Interviewer: A loop cysteine, with another cysteine right beside it, marks the site on our target, a DUF4952 domain-containing protein from Caballeronia. The target sequence, possibly a single domain, is: MCGDFLKAEGLQRADVKFVACKPGEFGGIDKLSAEYRVQGKDVTSVENWLVKLAHVRRLKRACCIWETSRGNFKGRDGSEYEVSMAAETTVSSRRDLPKVPFFHLTVTHYLRSP

The starting antibody Fv, numbered sequentially along each chain, is: VH: QVQLVQSGAEVKKPGSSVKVSCKASGGSVRRNAFSWVRQAPGQGLEWMGWIVLIYGKTNYAQKFQGRVIITADESSNTAYMELNSLKSEDTAVYYCAKGPSEENLFGIIRFLSGLDIWGQGTMVTVSS VL: DIVLTQTPLSLPVSLGDQASISCRSSQSLEDEDGDIELHWYLQKPGQSPKLLIYKVSNRFSGVPDRFSGSGSGTDFTLKISRVEAEDLGVYFCSQSDQDLETTFGAGTKLELK

A model of the two together, with the target as the first chain:
């Protein structure tokens, strides 16, 4: 069911705010993507958490964005999730990341086709 | 597959300007990062700058800062490089080139640095 | 600016030889994660450059496995295990920073003896 996967898995955080969930398909595999918002002031704390939860590589600048690697974690019932966090920004230094209004955090649940 | 087709050769006098075009097909000029690289006769490659139209951003090599203007036009799917105040040492083949791009789930586009698609080159000759 | 120094500038070979081309950077190219934006291009006579190797060691699509790249820090090498006629031309290394600002080495001409 599309929804707040972090809440469903008991991983909810006050600084990771659910926005929406939408269905999709990639390579013949159905997926559900939950979108979250993280304020810049909280980004370092959330980044540290994603490293522990899903083994993401930390936010790295490339031109015009800051983005983690994609990481993976398993849910309570063995469900597979992929997570990443990113923002489009002109900020050029890691110490200035808190000035970014918000980051997008996506949790994707991959479903098996019937 | 993306193809980059550049405008034809130009002969210019010192002190003038040149504007080279680079038309993309099979991809959007808006959603790619376009670099300009030149090569003087018998010499190596020299990066001049890039444009990332979707983010409204340009970046120029220090050597060309103040003389180069890189633009793009989404409606014609064409990138441009204008070099002002030409000197004889600006005689070179000018290439446009792009690297791969990847779009994430938020619609944010990541631009990779390796230049995988190149135009055919445009010879610009500056002579008095 | 980062300077890339290629050696040798000219490399005469016979077909079937192994070839090795060096690219040295004036400073480390490793980012905080250990990633390196060091690439290799081949420019054949009368043609535009073509990407061969990206991020030190990854062969670009369609590049034969006789090409390999290696290196870390400031020292990088492109190797061709058995040179074929289609491999002749000028090889360039390049580096890009996090703003995609790019510099190239001066090139190494691979040519027949």
């Amino acid at each position: 069911m599309c929804g707040d996967f972090l809440k469903a898995e008991g991983l909810q955080r006050a600084d990771v705010k659910f926005v929406a969930c939408k269905p999709g398909e990639f390579g013949g595999i159905d997926k559900l993507s939950a979108e979250y918002r993280v304020q810049g002031k909280d980004v370092t704390s959330v980044e540290n958490w994603l490293v522990k939860l899903a083994h993401v590589r930390r936010l790295k600048r490339a031109c015009c964005i800051w983005e983690t690697s994609r990481g993976n974690f398993k849910g309570r019932d063995g469900s597979e999730y992929e997570v990443s966090m990113a923002a489009e920004t002109t900020v050029s230094s890691r110490r200035d990341l808190p000035k970014v209004p918000f980051f997008h955090l996506t949790v994707t649940h991959y479903l098996r086709s019937p | 597959q993306v193809q980059l087709v550049q405008s034809g050769a130009e002969v210019k006098k010192p002190g003038s300007s040149v504007k080279v075009s680079c038309k993309a097909s099979g991809g959007s000029v808006r959603r790619n990062a376009f670099s300009w690289v030149r090569q003087a006769p018998g010499q190596g490659l020299e990066w001049m700058g890039w444009i990332v139209l979707i983010y409204g951003k340009t970046n120029y090599a220090q050597k060309f800062q103040g003389r180069v203007i890189i633009t793009a036009d989404e409606s014609s799917n064409t990138a441009y490089m204008e070099l002002n105040s030409l000197k004889s040492e600006d005689t070179a083949v000018y290439y446009c080139a792009k690297g791969p791009s990847e779009e994430n789930l938020f619609g944010i586009i990541r631009f990779l640095s390796g230049l995988d698609i190149w135009g055919q080159g445009t010879m610009v000759t500056v002579s008095s | 600016d980062i300077v890339l120094t290629q050696t040798p500038l000219s490399l005469p070979v016979s077909l079937g030889d192994q070839a090795s081309i060096s690219c040295r950077s004036s400073q480390s190219l490793e980012d905080e994660d250990g990633d390196i934006e060091l690439h290799w291009y081949l420019q054949k006579p009368g043609q535009s450059p073509k990407l061969l190797i990206y991020k030190v060691s990854n062969r670009f699509s369609g590049v034969p496995d006789r090409f390999s790249g290696s290196g870390s820090g400031t020292d990088f090498t492109l190797k061709i295990s058995r040179v074929e006629a289609e491999d002749l031309g000028v090889y360039f290394c390049s580096q890009s920073d996090q703003d995609l600002e790019t510099t190239f080495g001066a090139g190494t001409k691979l040519e027949l003896k």

How does it meet that cysteine?

Designer: Every structure and outcome here is a computed prediction, and none comes from an assay. The target's Cys63 lies against heavy-chain Trp50 and light-chain Leu100, and forms a backbone hydrogen bond with light-chain Gln98. Heavy-chain loops cover the nearby strands, while light-chain aspartates face the target's Arg57, Lys60 and Arg61.

Interviewer: What happens with heavy-chain leucine 105 to glutamine, in CDR-H3?

Designer: It is predicted to be neutral. The leucine only grazes the target's Ser33, Thr106 and Thr108. Glutamine rests against Thr106, and light-chain Glu32 picks up contact with the target's Lys60, but neither brings a clear advantage. The baseline, our best design so far, stays the starting one.

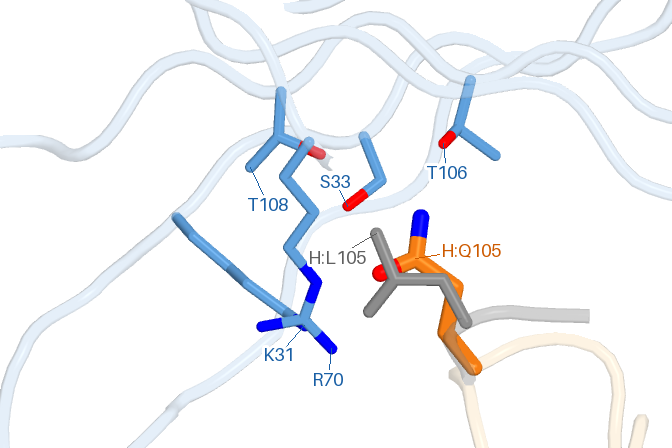
Heavy-chain leucine 105 to glutamine near the target's Ser33, Thr106 and Thr108, with the old side chain gray, the new one orange and target residues blue. Here and below, any dashes link polar atoms that lie close in one sampled model; only those that persist from model to model count as bonds in the text.

Interviewer: And heavy-chain leucine 105 to glutamate, with light-chain glutamine 98 to proline in CDR-L3?

Designer: That design is level with the baseline by the score, so it is not kept. Glutamate forms a salt bridge with the target's Arg70, hydrogen-bonds to Ser84 and touches Thr106, but it also approaches Glu82, where repulsion may cancel the gain. Proline preserves the glutamine's contact with the target's Arg61 and its backbone bond to Cys63. Light-chain Asp33 also gains a salt bridge to the target's Arg57.

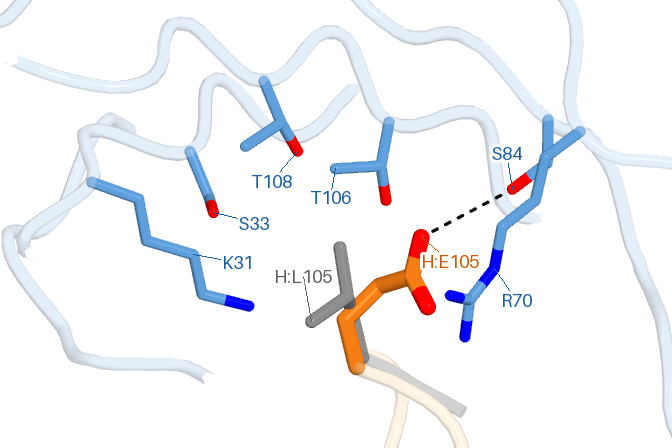
Heavy-chain leucine 105 to glutamate, with the target's Arg70, Ser84 and Thr106.

Interviewer: How about two light-chain mutations, aspartate 35 to glycine and aspartate 99 to isoleucine?

Designer: Together they are predicted to be strongly deleterious. Asp35, in CDR-L1, pairs with the target's Arg57 and Lys60, and Asp99, in CDR-L3, pairs with Arg61. Without them, the antibody has no reliable placement. Losing negative charge opposite a basic patch is the likely cause, though the cost cannot be divided between the mutations.

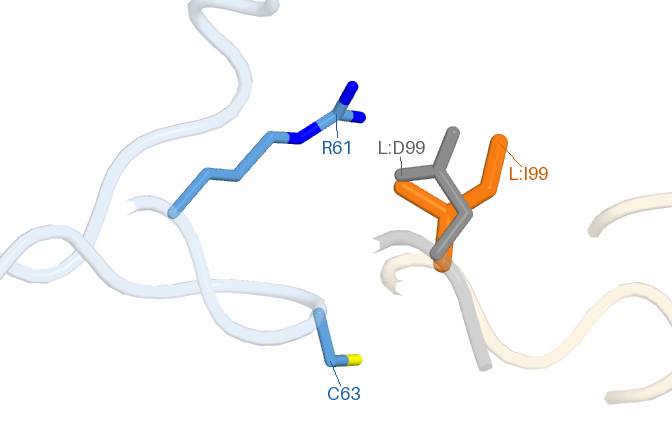
Light-chain aspartate 99 to isoleucine, beside the target's Arg61 and Cys63.

Interviewer: What does heavy-chain arginine 110 to methionine do?

Designer: It is inferior by the score. In the baseline this CDR-H3 arginine lies against the target's Ile65, which methionine might seem equally suited to cover. Yet the modelled complex becomes uncertain, and that contact alone does not explain why. The arginine's charge may matter, with the target's Glu67 nearby.

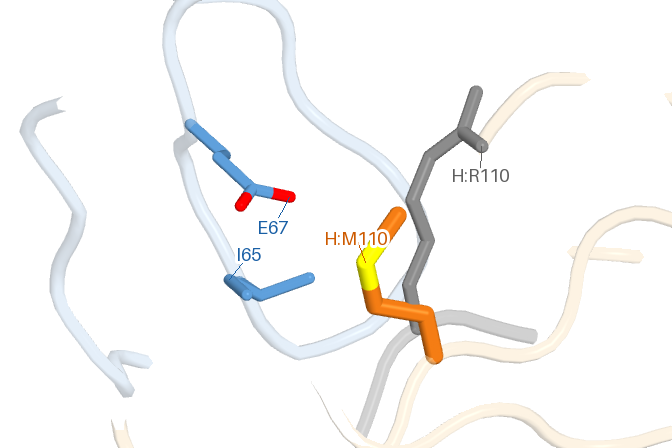
Heavy-chain arginine 110 to methionine, near the target's Ile65 and Glu67.

Interviewer: In CDR-L1, what about light-chain aspartate 33 to threonine?

Designer: The mutation is predicted to be deleterious. Aspartate leans on the target's Arg57 and makes a salt bridge with Lys60. Threonine still touches Lys60 and has a backbone hydrogen bond with Arg57, but it is uncharged. Those contacts apparently cannot replace the ion pair.

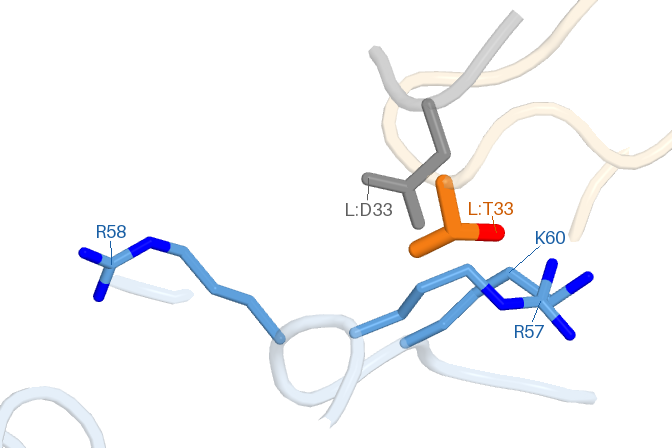
Light-chain aspartate 33 to threonine, facing the target's Arg57, Arg58 and Lys60.

Interviewer: How does light-chain glutamine 98 to aspartate fare?

Designer: By the score it is inferior. The backbone bond to the target's Cys63 survives, but the contact with Arg61 disappears and no salt bridge replaces it. Elsewhere, heavy-chain Tyr55 gains a hydrogen bond to the target's Glu88, while heavy-chain Phe106 loses touch with the target's Leu105. Glutamine and proline both lie against Arg61, so fit may count for more than charge here.

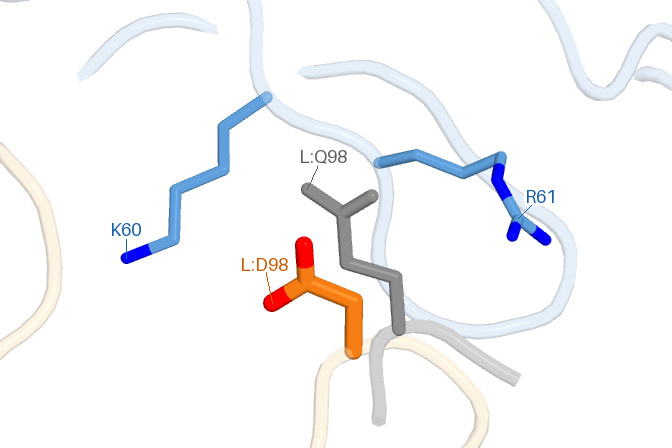
Light-chain glutamine 98 to aspartate, next to the target's Lys60 and Arg61.

Interviewer: And heavy-chain tyrosine 55 to arginine, in CDR-H2?

Designer: That is predicted to be deleterious. The tyrosine spreads across the target's Cys64, Ile65 and Glu88. Arginine could in principle pair with that glutamate, but no dependable binding arrangement emerges. I infer that this partly nonpolar surface prefers a flat ring to a flexible, charged side chain.

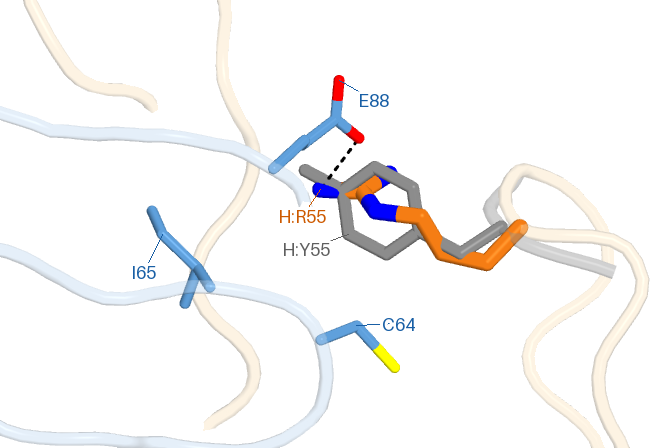
Heavy-chain tyrosine 55 to arginine, with the target's Cys64, Ile65 and Glu88.

Interviewer: What comes of light-chain aspartate 33 to asparagine?

Designer: This design is inferior to the baseline by the score. Asparagine gives up the target's Arg57 and Lys60, instead touching Arg58 and hydrogen-bonding to its backbone. Light-chain Glu32 and Glu37 gain salt bridges to the target's Arg94 and Lys60, respectively, but light-chain Lys55 comes close to the like-charged Lys60. Since asparagine is nearly aspartate's shape, the missing charge is the probable problem.

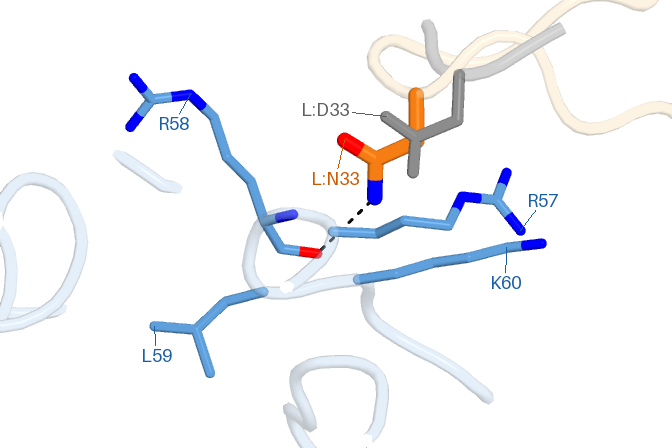
Light-chain aspartate 33 to asparagine, beside the target's Arg57, Arg58 and Lys60.

Interviewer: Suppose heavy-chain asparagine 104 to glycine comes with light-chain aspartate 33 to lysine?

Designer: The pair is far inferior by the score, and the model cannot place the antibody with any certainty. Asn104, in CDR-H3, only brushes the target's Glu67 and Ala86, though glycine could loosen that loop. Lysine puts a positive charge where aspartate pairs with the target's Lys60. Repulsion fits the other results at position 33, but either mutation could contribute.

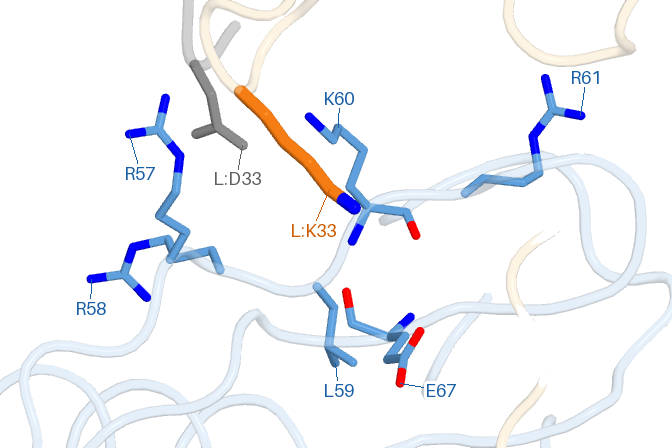
Light-chain aspartate 33 to lysine, laid onto the earlier design's pose near the target's Arg57, Lys60 and Arg61.

Interviewer: What about heavy-chain tyrosine 55 to glycine plus phenylalanine 106 to leucine on the same chain?

Designer: They are predicted to be highly deleterious, leaving no trustworthy model of the complex. Glycine removes the ring covering the target's Cys64, Ile65 and Glu88. Leucine shrinks a CDR-H3 side chain that spans the target's Ala86, His104, Leu105 and Thr106. Presumably too much buried surface is lost, though neither mutation is isolated.

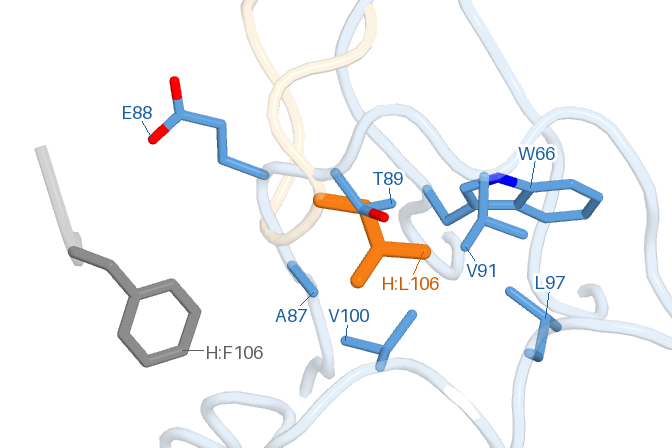
Heavy-chain phenylalanine 106 to leucine, laid onto the earlier design's pose, with target residues including Trp66, Ala87 and Glu88.

Interviewer: And heavy-chain isoleucine 108 to phenylalanine, in CDR-H3?

Designer: It is superior by the score and becomes the baseline. Isoleucine touches the target's Ile65, Ala86 and Ala87. Phenylalanine keeps these and reaches Glu88 and His104, suggesting that the small alanines leave room for a ring.

Its heavy-chain neighbours adjust too. Leu105 meets the target's Arg70, Phe106 meets Ser84, and Tyr55 hydrogen-bonds to Glu88. Meanwhile Tyr55 lets go of the target's Ile65, and Val52 of Cys64.

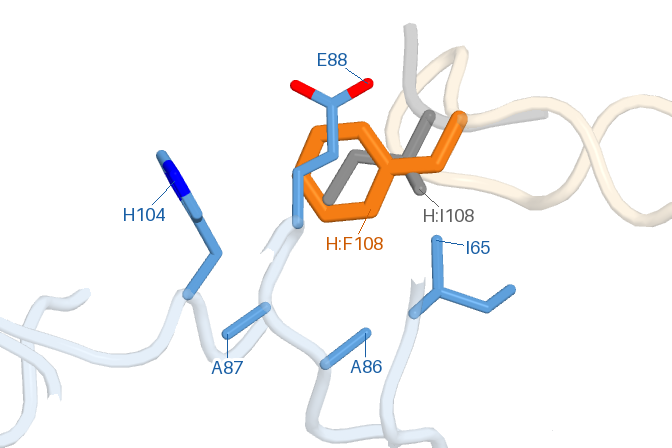
Heavy-chain isoleucine 108 to phenylalanine, among the target's Ile65, Ala86, Ala87, Glu88 and His104.

Interviewer: From there, what do heavy-chain asparagine 104 to tyrosine and phenylalanine 108 to histidine do?

Designer: They are predicted to be strongly deleterious and are dropped. Tyrosine keeps the asparagine's contact with the target's Glu67, adds a hydrogen bond to it and reaches Arg70. Histidine, however, only skims the target's Ile65 and Ala86. Heavy-chain Leu105 also loses the target's Arg70, and heavy-chain Phe106 loses Ser84 and Met85. The smaller, more polar ring may fill the space poorly, or the bulky tyrosine may displace the loop.

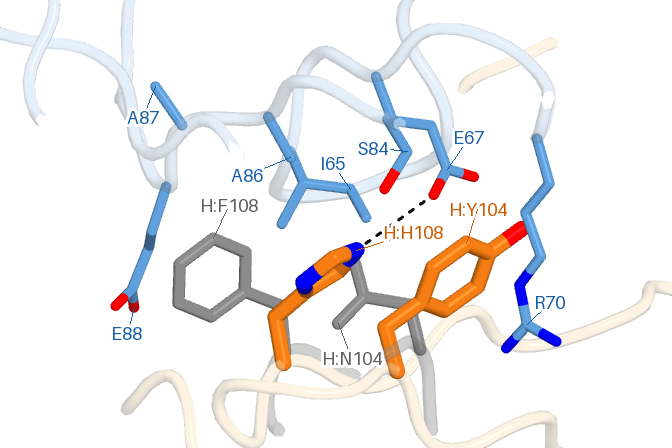
Heavy-chain phenylalanine 108 to histidine and asparagine 104 to tyrosine, with the target's Ile65, Glu67, Arg70 and Ala86.

Interviewer: What does heavy-chain leucine 105 to glutamine do on this baseline?

Designer: Here it is predicted to be beneficial, and it is carried forward. Leucine rests against the target's Arg70, whereas glutamine hydrogen-bonds to Ser84 and Thr106, whose hydroxyls suit an amide. The same mutation is neutral in the starting design, so heavy-chain Phe108 plausibly positions the loop for these bonds.

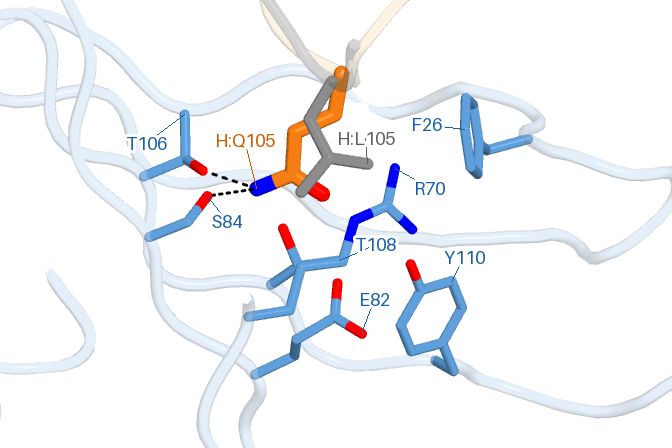
Heavy-chain leucine 105 to glutamine, near the target's Arg70, Ser84 and Thr106.

Interviewer: And heavy-chain lysine 57 to leucine, with light-chain glutamine 98 to proline?

Designer: The combination is superior by the score and is kept. In CDR-H2, lysine hardly reaches the target's Cys63 and Cys64, while leucine settles against Cys64 and Thr90. Proline retains the Arg61 contact and the backbone bond to Cys63. The target's Cys63 also gains a backbone bond with heavy-chain Phe111 and contact with light-chain Leu100, though light-chain Glu32 loses the target's Lys60. Better nonpolar packing and a stiffer CDR-L3 could both help, so neither mutation gets sole credit.

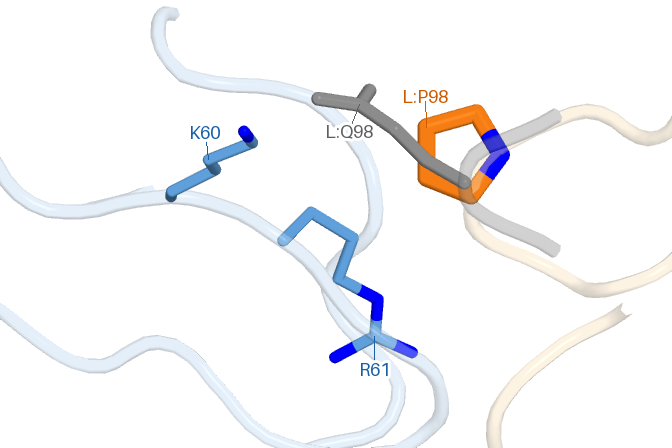
Light-chain glutamine 98 to proline, beside the target's Lys60 and Arg61.

Interviewer: Which design comes out best overall?

Designer: That one, carrying heavy-chain Leu57, Gln105 and Phe108 and light-chain Pro98. It is far superior to the start by the score, and its interface is confidently predicted. Its sequence is: VH: QVQLVQSGAEVKKPGSSVKVSCKASGGSVRRNAFSWVRQAPGQGLEWMGWIVLIYGLTNYAQKFQGRVIITADESSNTAYMELNSLKSEDTAVYYCAKGPSEENQFGFIRFLSGLDIWGQGTMVTVSS VL: DIVLTQTPLSLPVSLGDQASISCRSSQSLEDEDGDIELHWYLQKPGQSPKLLIYKVSNRFSGVPDRFSGSGSGTDFTLKISRVEAEDLGVYFCSQSDPDLETTFGAGTKLELK

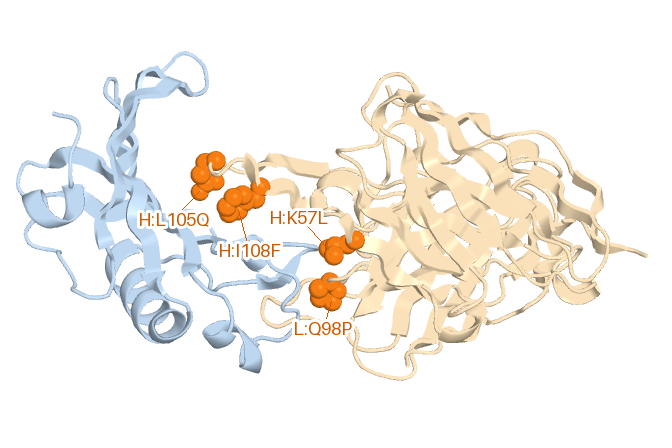
The whole final complex, with the target pale blue, the binder pale orange and side chains that differ from the start as orange spheres.

Interviewer: So what does this target want from a binder?

Designer: Opposite its Arg57, Lys60 and Arg61, the predictions favor light-chain aspartates at 31, 33, 35 and 99. Around its Cys63 and Cys64, they favor nonpolar cover from heavy-chain Trp50, Tyr55 and Leu57 and light-chain Leu100, with backbone bonds from light-chain Pro98 and heavy-chain Phe111.

Over the target's strands, they favor phenylalanines at heavy-chain 106 and 108. Alongside, heavy-chain Gln105 hydrogen-bonds to the target's Arg70 and Ser84 in the final model, and heavy-chain Asn104 and Arg110 engage Glu67.

They argue against removing or reversing the light chain's negative charges at the basic patch, placing aspartate at light-chain 98, swapping heavy-chain Arg110 for methionine, or trading the heavy chain's interface rings for smaller or more polar side chains.